Side-chain swaps in a nanobody designed against a Bacillota acetyltransferase

The starting design was a nanobody of 118 residues, set against helices and neighbouring loops of its target, a predicted acetyltransferase from Bacillota. All structures and binding effects described here were inferred by computation, not observed in experiments.

Target sequence: MDIRFATMNDIDAVTELERRCFPPEEAAEKDSFEKRLTVFPNHFWLLEDSGKLASMINGMTTDIPILRDEMFEDATMHREEGQWQMIFGVATLPEYQKMGCASKLMERVIADVKEQERKGIVLTCKESLIPFYERFGFVNEGKSMSKHGGAVWYDMRLVFEEL

Starting binder sequence: QVQLQESGGGLVQPGGSLRLSCAASGSTSGILAMGWYRQVPGKERELVATINSDGIEQFADSARGRFTISRGNAKNTVYLQMNNLKPEDTAVYYCWSYNALVKSGDTWGQGTQVTVSS

Modelled complex:
Amino acid sequence: MDIRFATMNDIDAVTELERRCFPPEEAAEKDSFEKRLTVFPNHFWLLEDSGKLASMINGMTTDIPILRDEMFEDATMHREEGQWQMIFGVATLPEYQKMGCASKLMERVIADVKEQERKGIVLTCKESLIPFYERFGFVNEGKSMSKHGGAVWYDMRLVFEEL
Amino acid sequence: QVQLQESGGGLVQPGGSLRLSCAASGSTSGILAMGWYRQVPGKERELVATINSDGIEQFADSARGRFTISRGNAKNTVYLQMNNLKPEDTAVYYCWSYNALVKSGDTWGQGTQVTVSS
Repeated sequence: MDIRFATMNDIDAVTELERRCFPPEEAAEKDSFEKRLTVFPNHFWLLEDSGKLASMINGMTTDIPILRDEMFEDATMHREEGQWQMIFGVATLPEYQKMGCASKLMERVIADVKEQERKGIVLTCKESLIPFYERFGFVNEGKSMSKHGGAVWYDMRLVFEEL
Repeated sequence: QVQLQESGGGLVQPGGSLRLSCAASGSTSGILAMGWYRQVPGKERELVATINSDGIEQFADSARGRFTISRGNAKNTVYLQMNNLKPEDTAVYYCWSYNALVKSGDTWGQGTQVTVSS
């Protein structure tokens, strides 16, 4: 299995993976992915199995210390020098679930963000996934103000050691 | 406000080349990306090529290997070099910018016609 950054060539594959993994009210649309791939493709990680897209993680960087709902649809909020890596989604094809794909990809994301010397990573997740993120060292910060997709979210934060 | 001025379109033979230019003026300090889209009558506008503020380039499949995109150093100008042009490249080409200081993000040029014909 190989990990790489996305390009615009991947837009149909990432859009389809998103649709398969999230309910319609939560899933990002193709035109949102077009903006993300244009603005911050270097924060769009893909895991492939023999050329087949199995898992993806993407998000912007920013100095805003919490994930806000408008970030999902407004790529102009991206700041490449920002101290926080936001994660908009962790998506793994159903046939690849329980194979460690999401964990392998998240470990690469954490390594890359640390190498970029950022303060840490911020995401929101549903309650059932809190233990999954806690295994990587994310801390549960409680219920989020986020209303994305009409769901209940929890704010999760991974903070790296000071320099 | 950002204004975009395109130039360089025209009529060219199949296999020929054209170079499009676009200059941005106004509130250019917030530009996150610039590039080119094209539109064939009756179809939706489609991405051709973009370059972001970090210099990362993106191309549609139809443009890859034939087109190159670049930005001027100290200028807010983007160039599209189009080589080995085909009749299916015939379209109106729009300069595009994506800018944190523009309320919708997007700004479009007026468009320049590219026609590839015998």

Residues are numbered sequentially along each chain, not by an antibody scheme. The binder's CDR2 lay along the target from Leu37 to Asn42 and reached Met8, while CDR3 covered target Lys35, Thr38, Val39, Ala75 and Thr76. Leu32 of CDR1 also rested on Thr76, and framework residues met target Met8, Asn9 and Glu34. Each candidate carried one swap and was compared with the running best, initially this design.

Within the binder, the Y98D swap sharply decreased predicted affinity. Tyr98 in CDR3 had packed against target Lys35, Val39, Ala75 and Thr76, and with aspartate there the complex could not be modelled reliably. A short, charged side chain was probably a poor cover for this largely nonpolar patch, despite the nearby lysine.

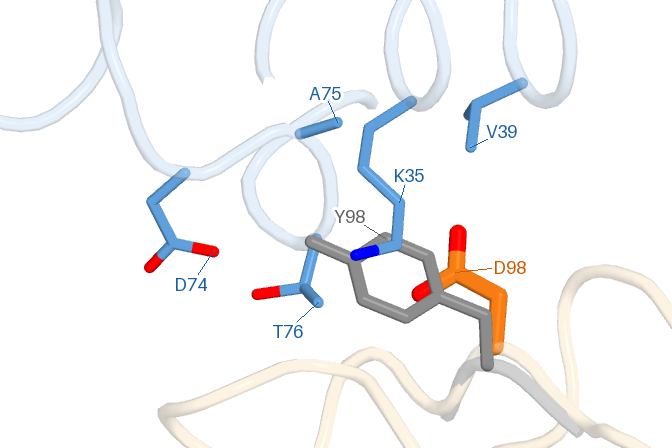
Y98D laid onto the earlier pose, with the old side chain gray, the new one orange, and target Lys35, Val39, Ala75 and Thr76 blue. Dashes in these pictures mark polar contacts in a single prediction; the text counts only contacts that most of the models share.

The Q58M candidate was predicted to be far less able to bind the target. Gln58 in CDR2 had rested on target Met8 and hydrogen-bonded to the backbone of Met8 and Leu37. Methionine has similar reach but no amide to make such bonds, which may explain why no dependable pose emerged.

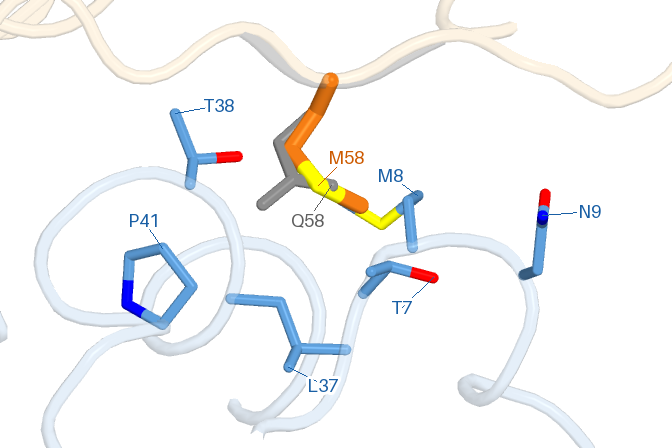
Q58M laid onto the earlier pose, near target Met8 and Leu37.

The reading on I56H was a probable large loss in affinity. Ile56 in CDR2 had lain against target Pro41 and Asn42, whereas the histidine variant had no convincing placement. An aliphatic side chain presumably suited the proline ring better than a flat, polar imidazole did.

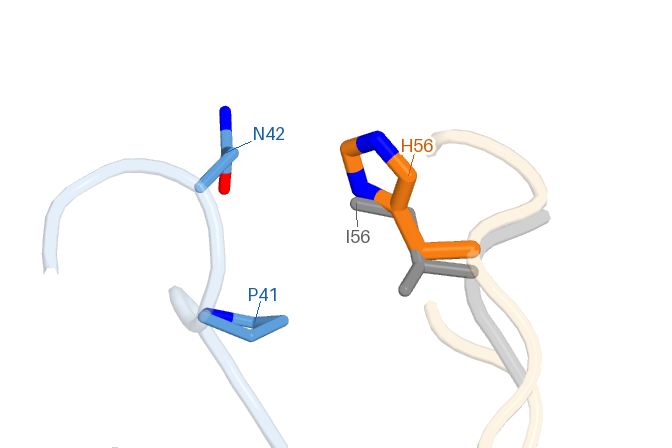
I56H beside target Pro41 and Asn42.

With A100D installed, the nanobody was expected to be a roughly equivalent binder. Ala100 in CDR3 had only grazed target Thr76 and Arg79, and aspartate formed a salt bridge with that arginine. An ion pair can cost as much in lost hydration as it returns, and that may have happened here. The swap was not kept.

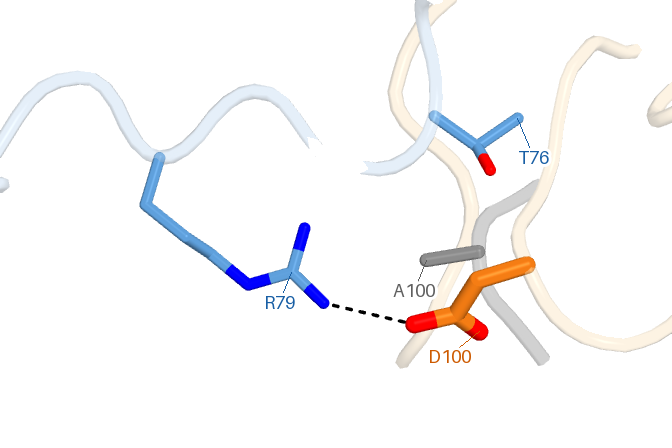
A100D beside target Thr76 and Arg79.

The computed verdict on A100S was beneficial. Serine, like alanine, merely brushed target Thr76 and Arg79, so the contacts did not explain the gain. This candidate became the running best, and Ser100 was carried forward.

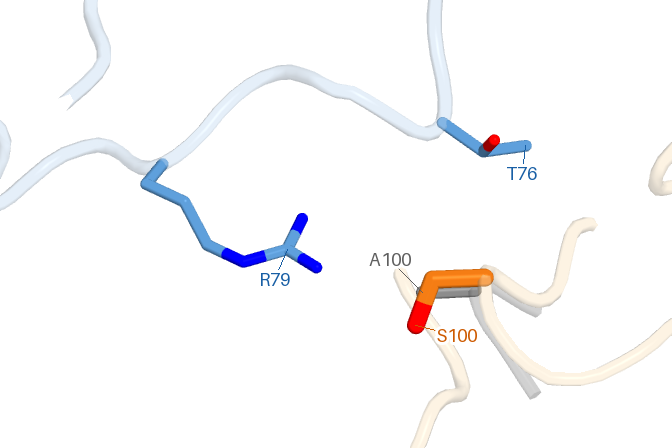
A100S beside target Thr76 and Arg79.

The T50H swap greatly lowered the binder's modelled affinity. Thr50 in CDR2 had sat against target Thr38, and histidine left the binding arrangement uncertain. The likely difficulty was fitting a ring into space that suited a small side chain.

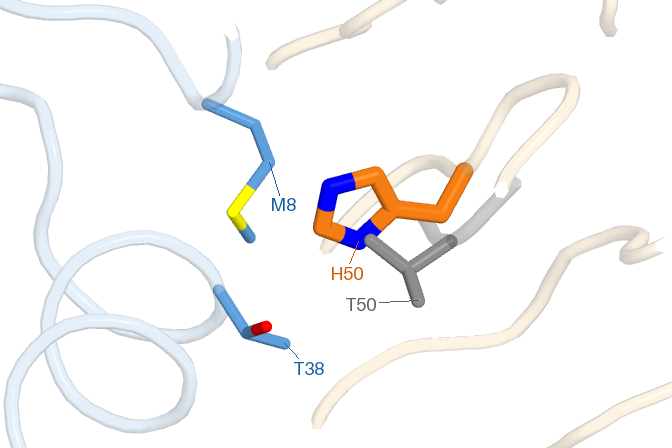
T50H near target Met8 and Thr38.

The N52S swap was expected to leave the nanobody much less able to bind. Asn52 in CDR2 had hydrogen-bonded to the backbone of target Thr38 and Val39, but the serine variant gave no trustworthy pose. Backbone groups in a helix have little freedom to move toward a partner, and the shorter serine probably could not reproduce the amide's reach and geometry.

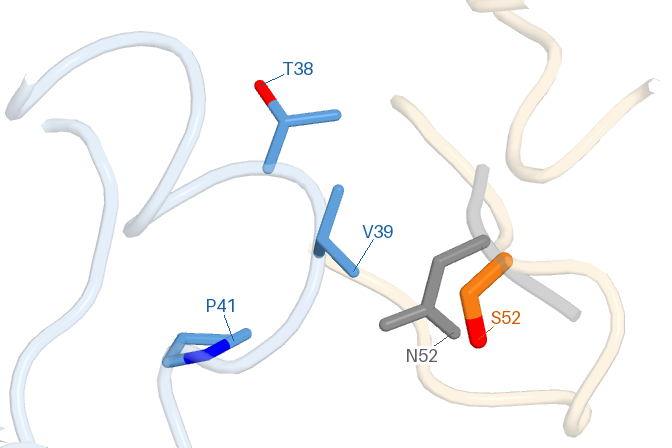
N52S near target Thr38, Val39 and Pro41.

For Y98E, the prediction was a steep loss in affinity. In the running best, binder Tyr98 made its original packing contacts and also hydrogen-bonded to the backbone of target Ala75. Glutamate, like aspartate, yielded no reliable complex, suggesting that extra length did not make a carboxylate acceptable here.

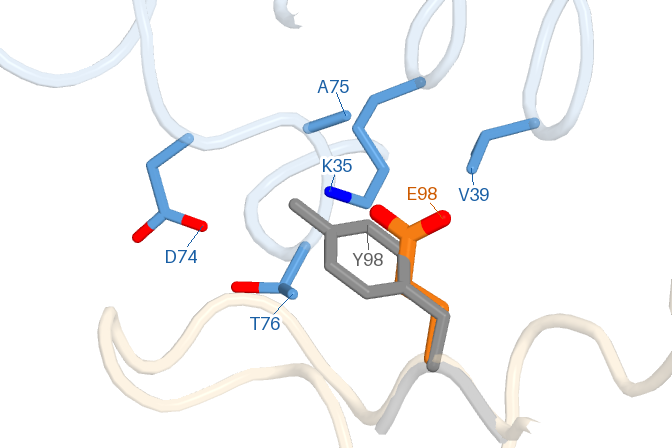
Y98E laid onto the earlier pose, among target Lys35, Val39, Ala75 and Thr76.

With T50Y in place, the candidate was predicted to be a far inferior binder. Where binder Thr50 had fitted against target Thr38, tyrosine produced no credible arrangement. Together with the histidine result, this pointed to a site too tight for rings.

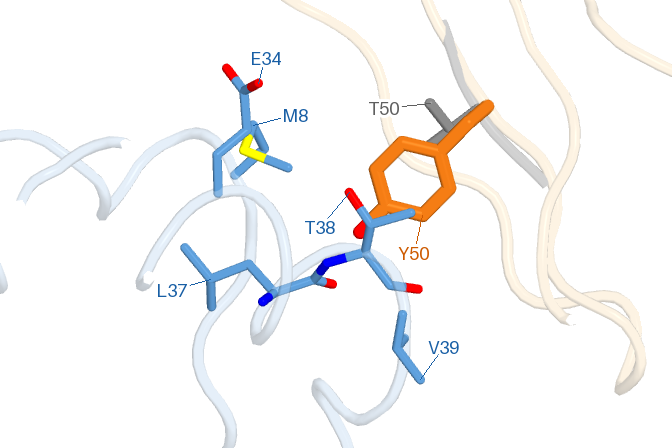
T50Y laid onto the earlier pose, near target Met8, Glu34 and Thr38.

For Y98R, the modelled verdict was strongly detrimental. Arginine removed the ring that had covered target Val39 and Ala75, and the binder could no longer be placed with confidence. Repulsion from target Lys35 may have contributed, but since both acids had also failed, the simpler inference was that this patch disfavored charge of either sign.

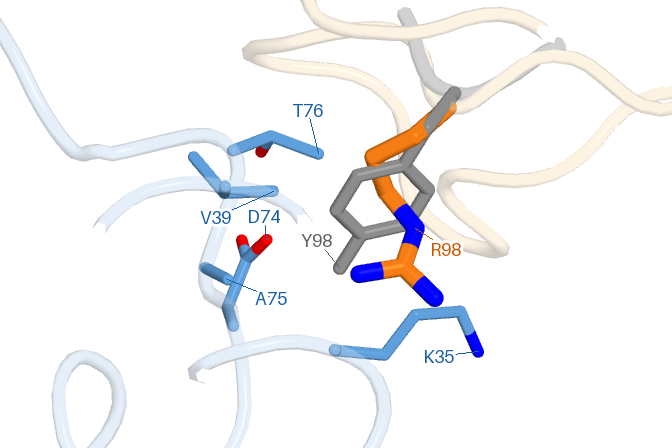
Y98R laid onto the earlier pose, among target Lys35, Val39, Asp74 and Ala75.

The Y98M swap left the binder's predicted affinity about the same. Methionine preserved the packing against target Lys35, Val39, Ala75 and Thr76, although the hydrogen bond to Ala75 disappeared and binder Trp96 lost its contact with Lys35. Nonpolar bulk therefore seemed to matter more than the aromatic ring or its hydroxyl. The running best retained tyrosine.

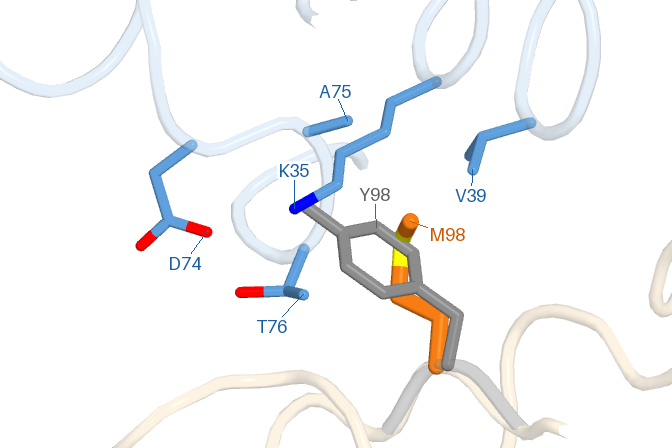
Y98M among target Lys35, Val39, Ala75 and Thr76.

The Y98T candidate was computed to be far less able to bind. Tyrosine's broad contact with the target gave way to an unresolved pose. Threonine is neutral, so avoiding charge was apparently not enough: it was probably too short and polar to fill the space.

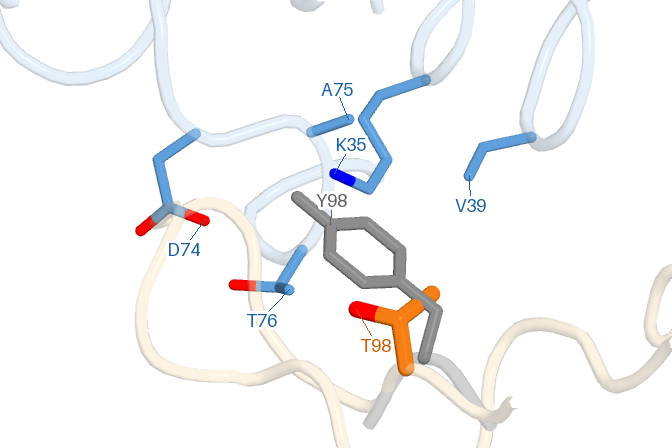
Y98T laid onto the earlier pose, among target Lys35, Val39, Ala75 and Thr76.

The reading on Q58N was a large predicted loss in affinity. Asparagine still lay against target Met8 and bonded to the backbone of Leu37, but it lacked glutamine's hydrogen bond to the Met8 backbone. Methionine had offered length without an amide, and asparagine offered an amide without the length. The position appeared to need both.

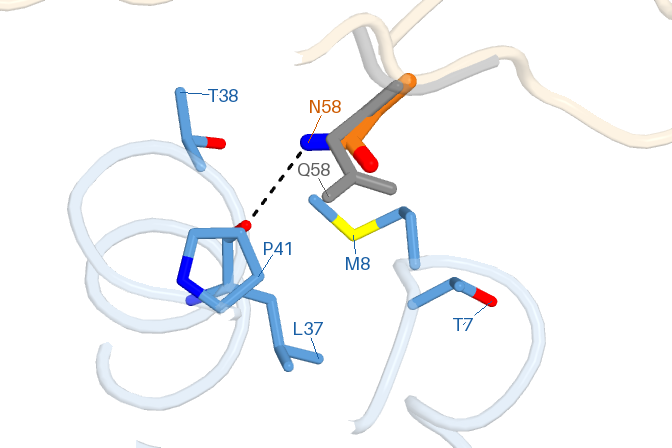
Q58N near target Met8 and Leu37.

With D54Q installed, the nanobody was expected to be a far superior binder. Asp54 in CDR2 had held its negative charge close to target Glu80. Neutral glutamine instead packed against Glu80 and hydrogen-bonded to target Asn42, while binder Gln58 gained a contact with target Thr7. Relief of repulsion was a plausible cause, although its share could not be separated from that of the new contacts. Gln54 joined Ser100 in the running best.

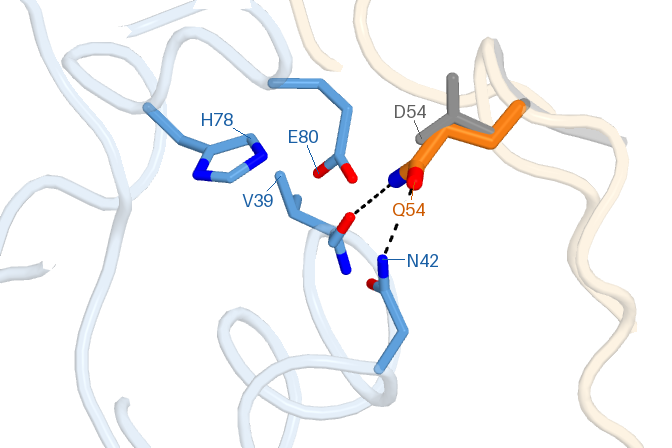
D54Q near target Asn42 and Glu80.

The computed verdict on N99Y was severely detrimental. At this CDR3 position, asparagine and tyrosine alike made only glancing contact with target Thr76, though elsewhere binder Gln58 lost its contact with target Thr7. The local contacts did not account for so large an effect; the bulky ring may have disturbed the loop or the way the binder sat.

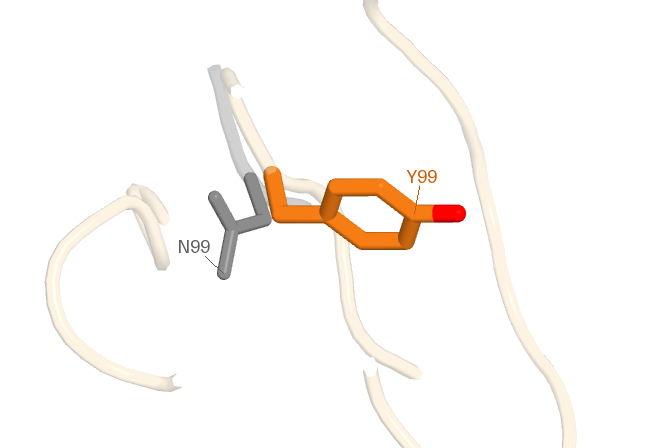
N99Y in the binder, with no target residue close enough to be drawn.

Within the binder, the N99S swap increased predicted affinity. Serine also scarcely reached target Thr76, but binder Leu32 now packed against target Val39. As with tyrosine, the effect seemed indirect, with a smaller residue perhaps letting the loops settle more closely. Ser99 was carried into the running best.

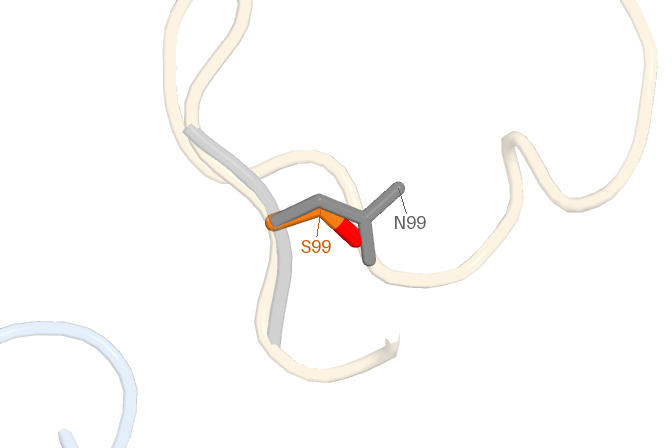
N99S in the binder, with no target residue near enough to appear.

The Y98L candidate was predicted to be about as able to bind as the running best. Leucine kept contact with target Lys35 and Thr76 but gave up tyrosine's contacts with Val39 and Ala75, including the hydrogen bond. Like methionine, it suggested that a sizeable hydrophobic side chain could serve without reproducing every contact. The swap was not adopted.

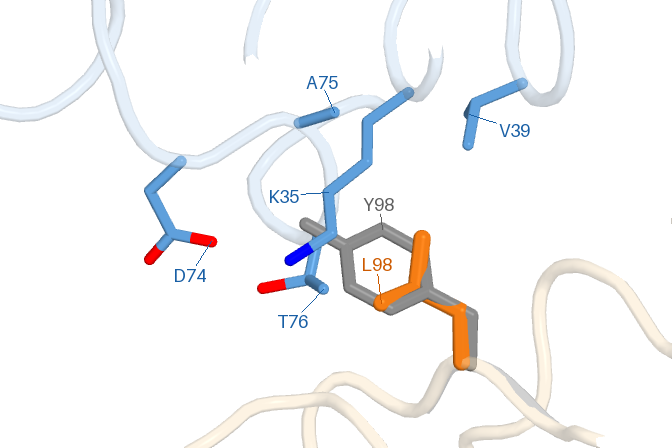
Y98L among target Lys35, Val39, Ala75 and Thr76.

The best design overall combined D54Q, N99S and A100S. It was predicted to bind far better than the starting design, and its interface was modelled with confidence.

Final binder sequence: QVQLQESGGGLVQPGGSLRLSCAASGSTSGILAMGWYRQVPGKERELVATINSQGIEQFADSARGRFTISRGNAKNTVYLQMNNLKPEDTAVYYCWSYSSLVKSGDTWGQGTQVTVSS

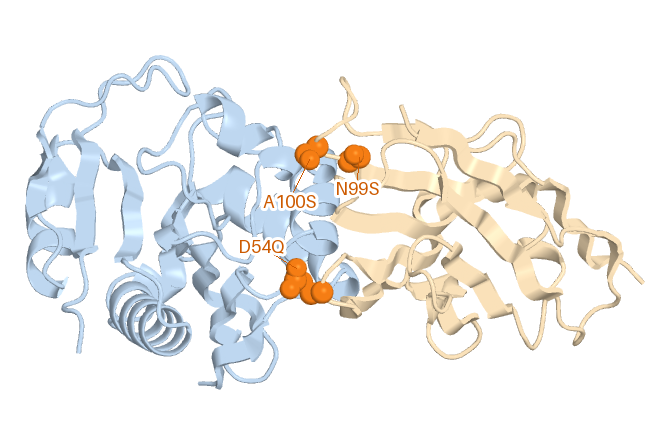
The whole final complex, with the target pale blue, the binder pale orange and the side chains changed by D54Q, N99S and A100S as orange spheres.

In this model, binder Ser100 rested against target Thr76, and binder Leu32 touched target Val39, Thr76 and His78. Binder Gln54 still lay against target Glu80, but its hydrogen bond to Asn42 was absent, which suggested that the bond was not essential to its benefit.

Taken together, the predictions favored an interface carried by a closely fitted CDR2 and a hydrophobic anchor in CDR3. In CDR2, that meant a small Thr50 against target Thr38, an aliphatic Ile56 against target Pro41, and amides of the proper length at Asn52 and Gln58 to meet the target's backbone. In CDR3, it meant tyrosine, methionine or leucine at position 98. Binder Tyr37, Leu47, Arg64 and Trp96, and the salt bridge from Asp106 to target Lys35, supplied further contacts but were never varied.

Around that core, the predictions preferred neutral glutamine at binder position 54 and serine at 99 and 100. They weighed against an acid facing target Glu80, rings at binder positions 50, 56 and 99, charged or small polar residues at 98, and swaps that shortened or removed the amides bonded to the target's backbone.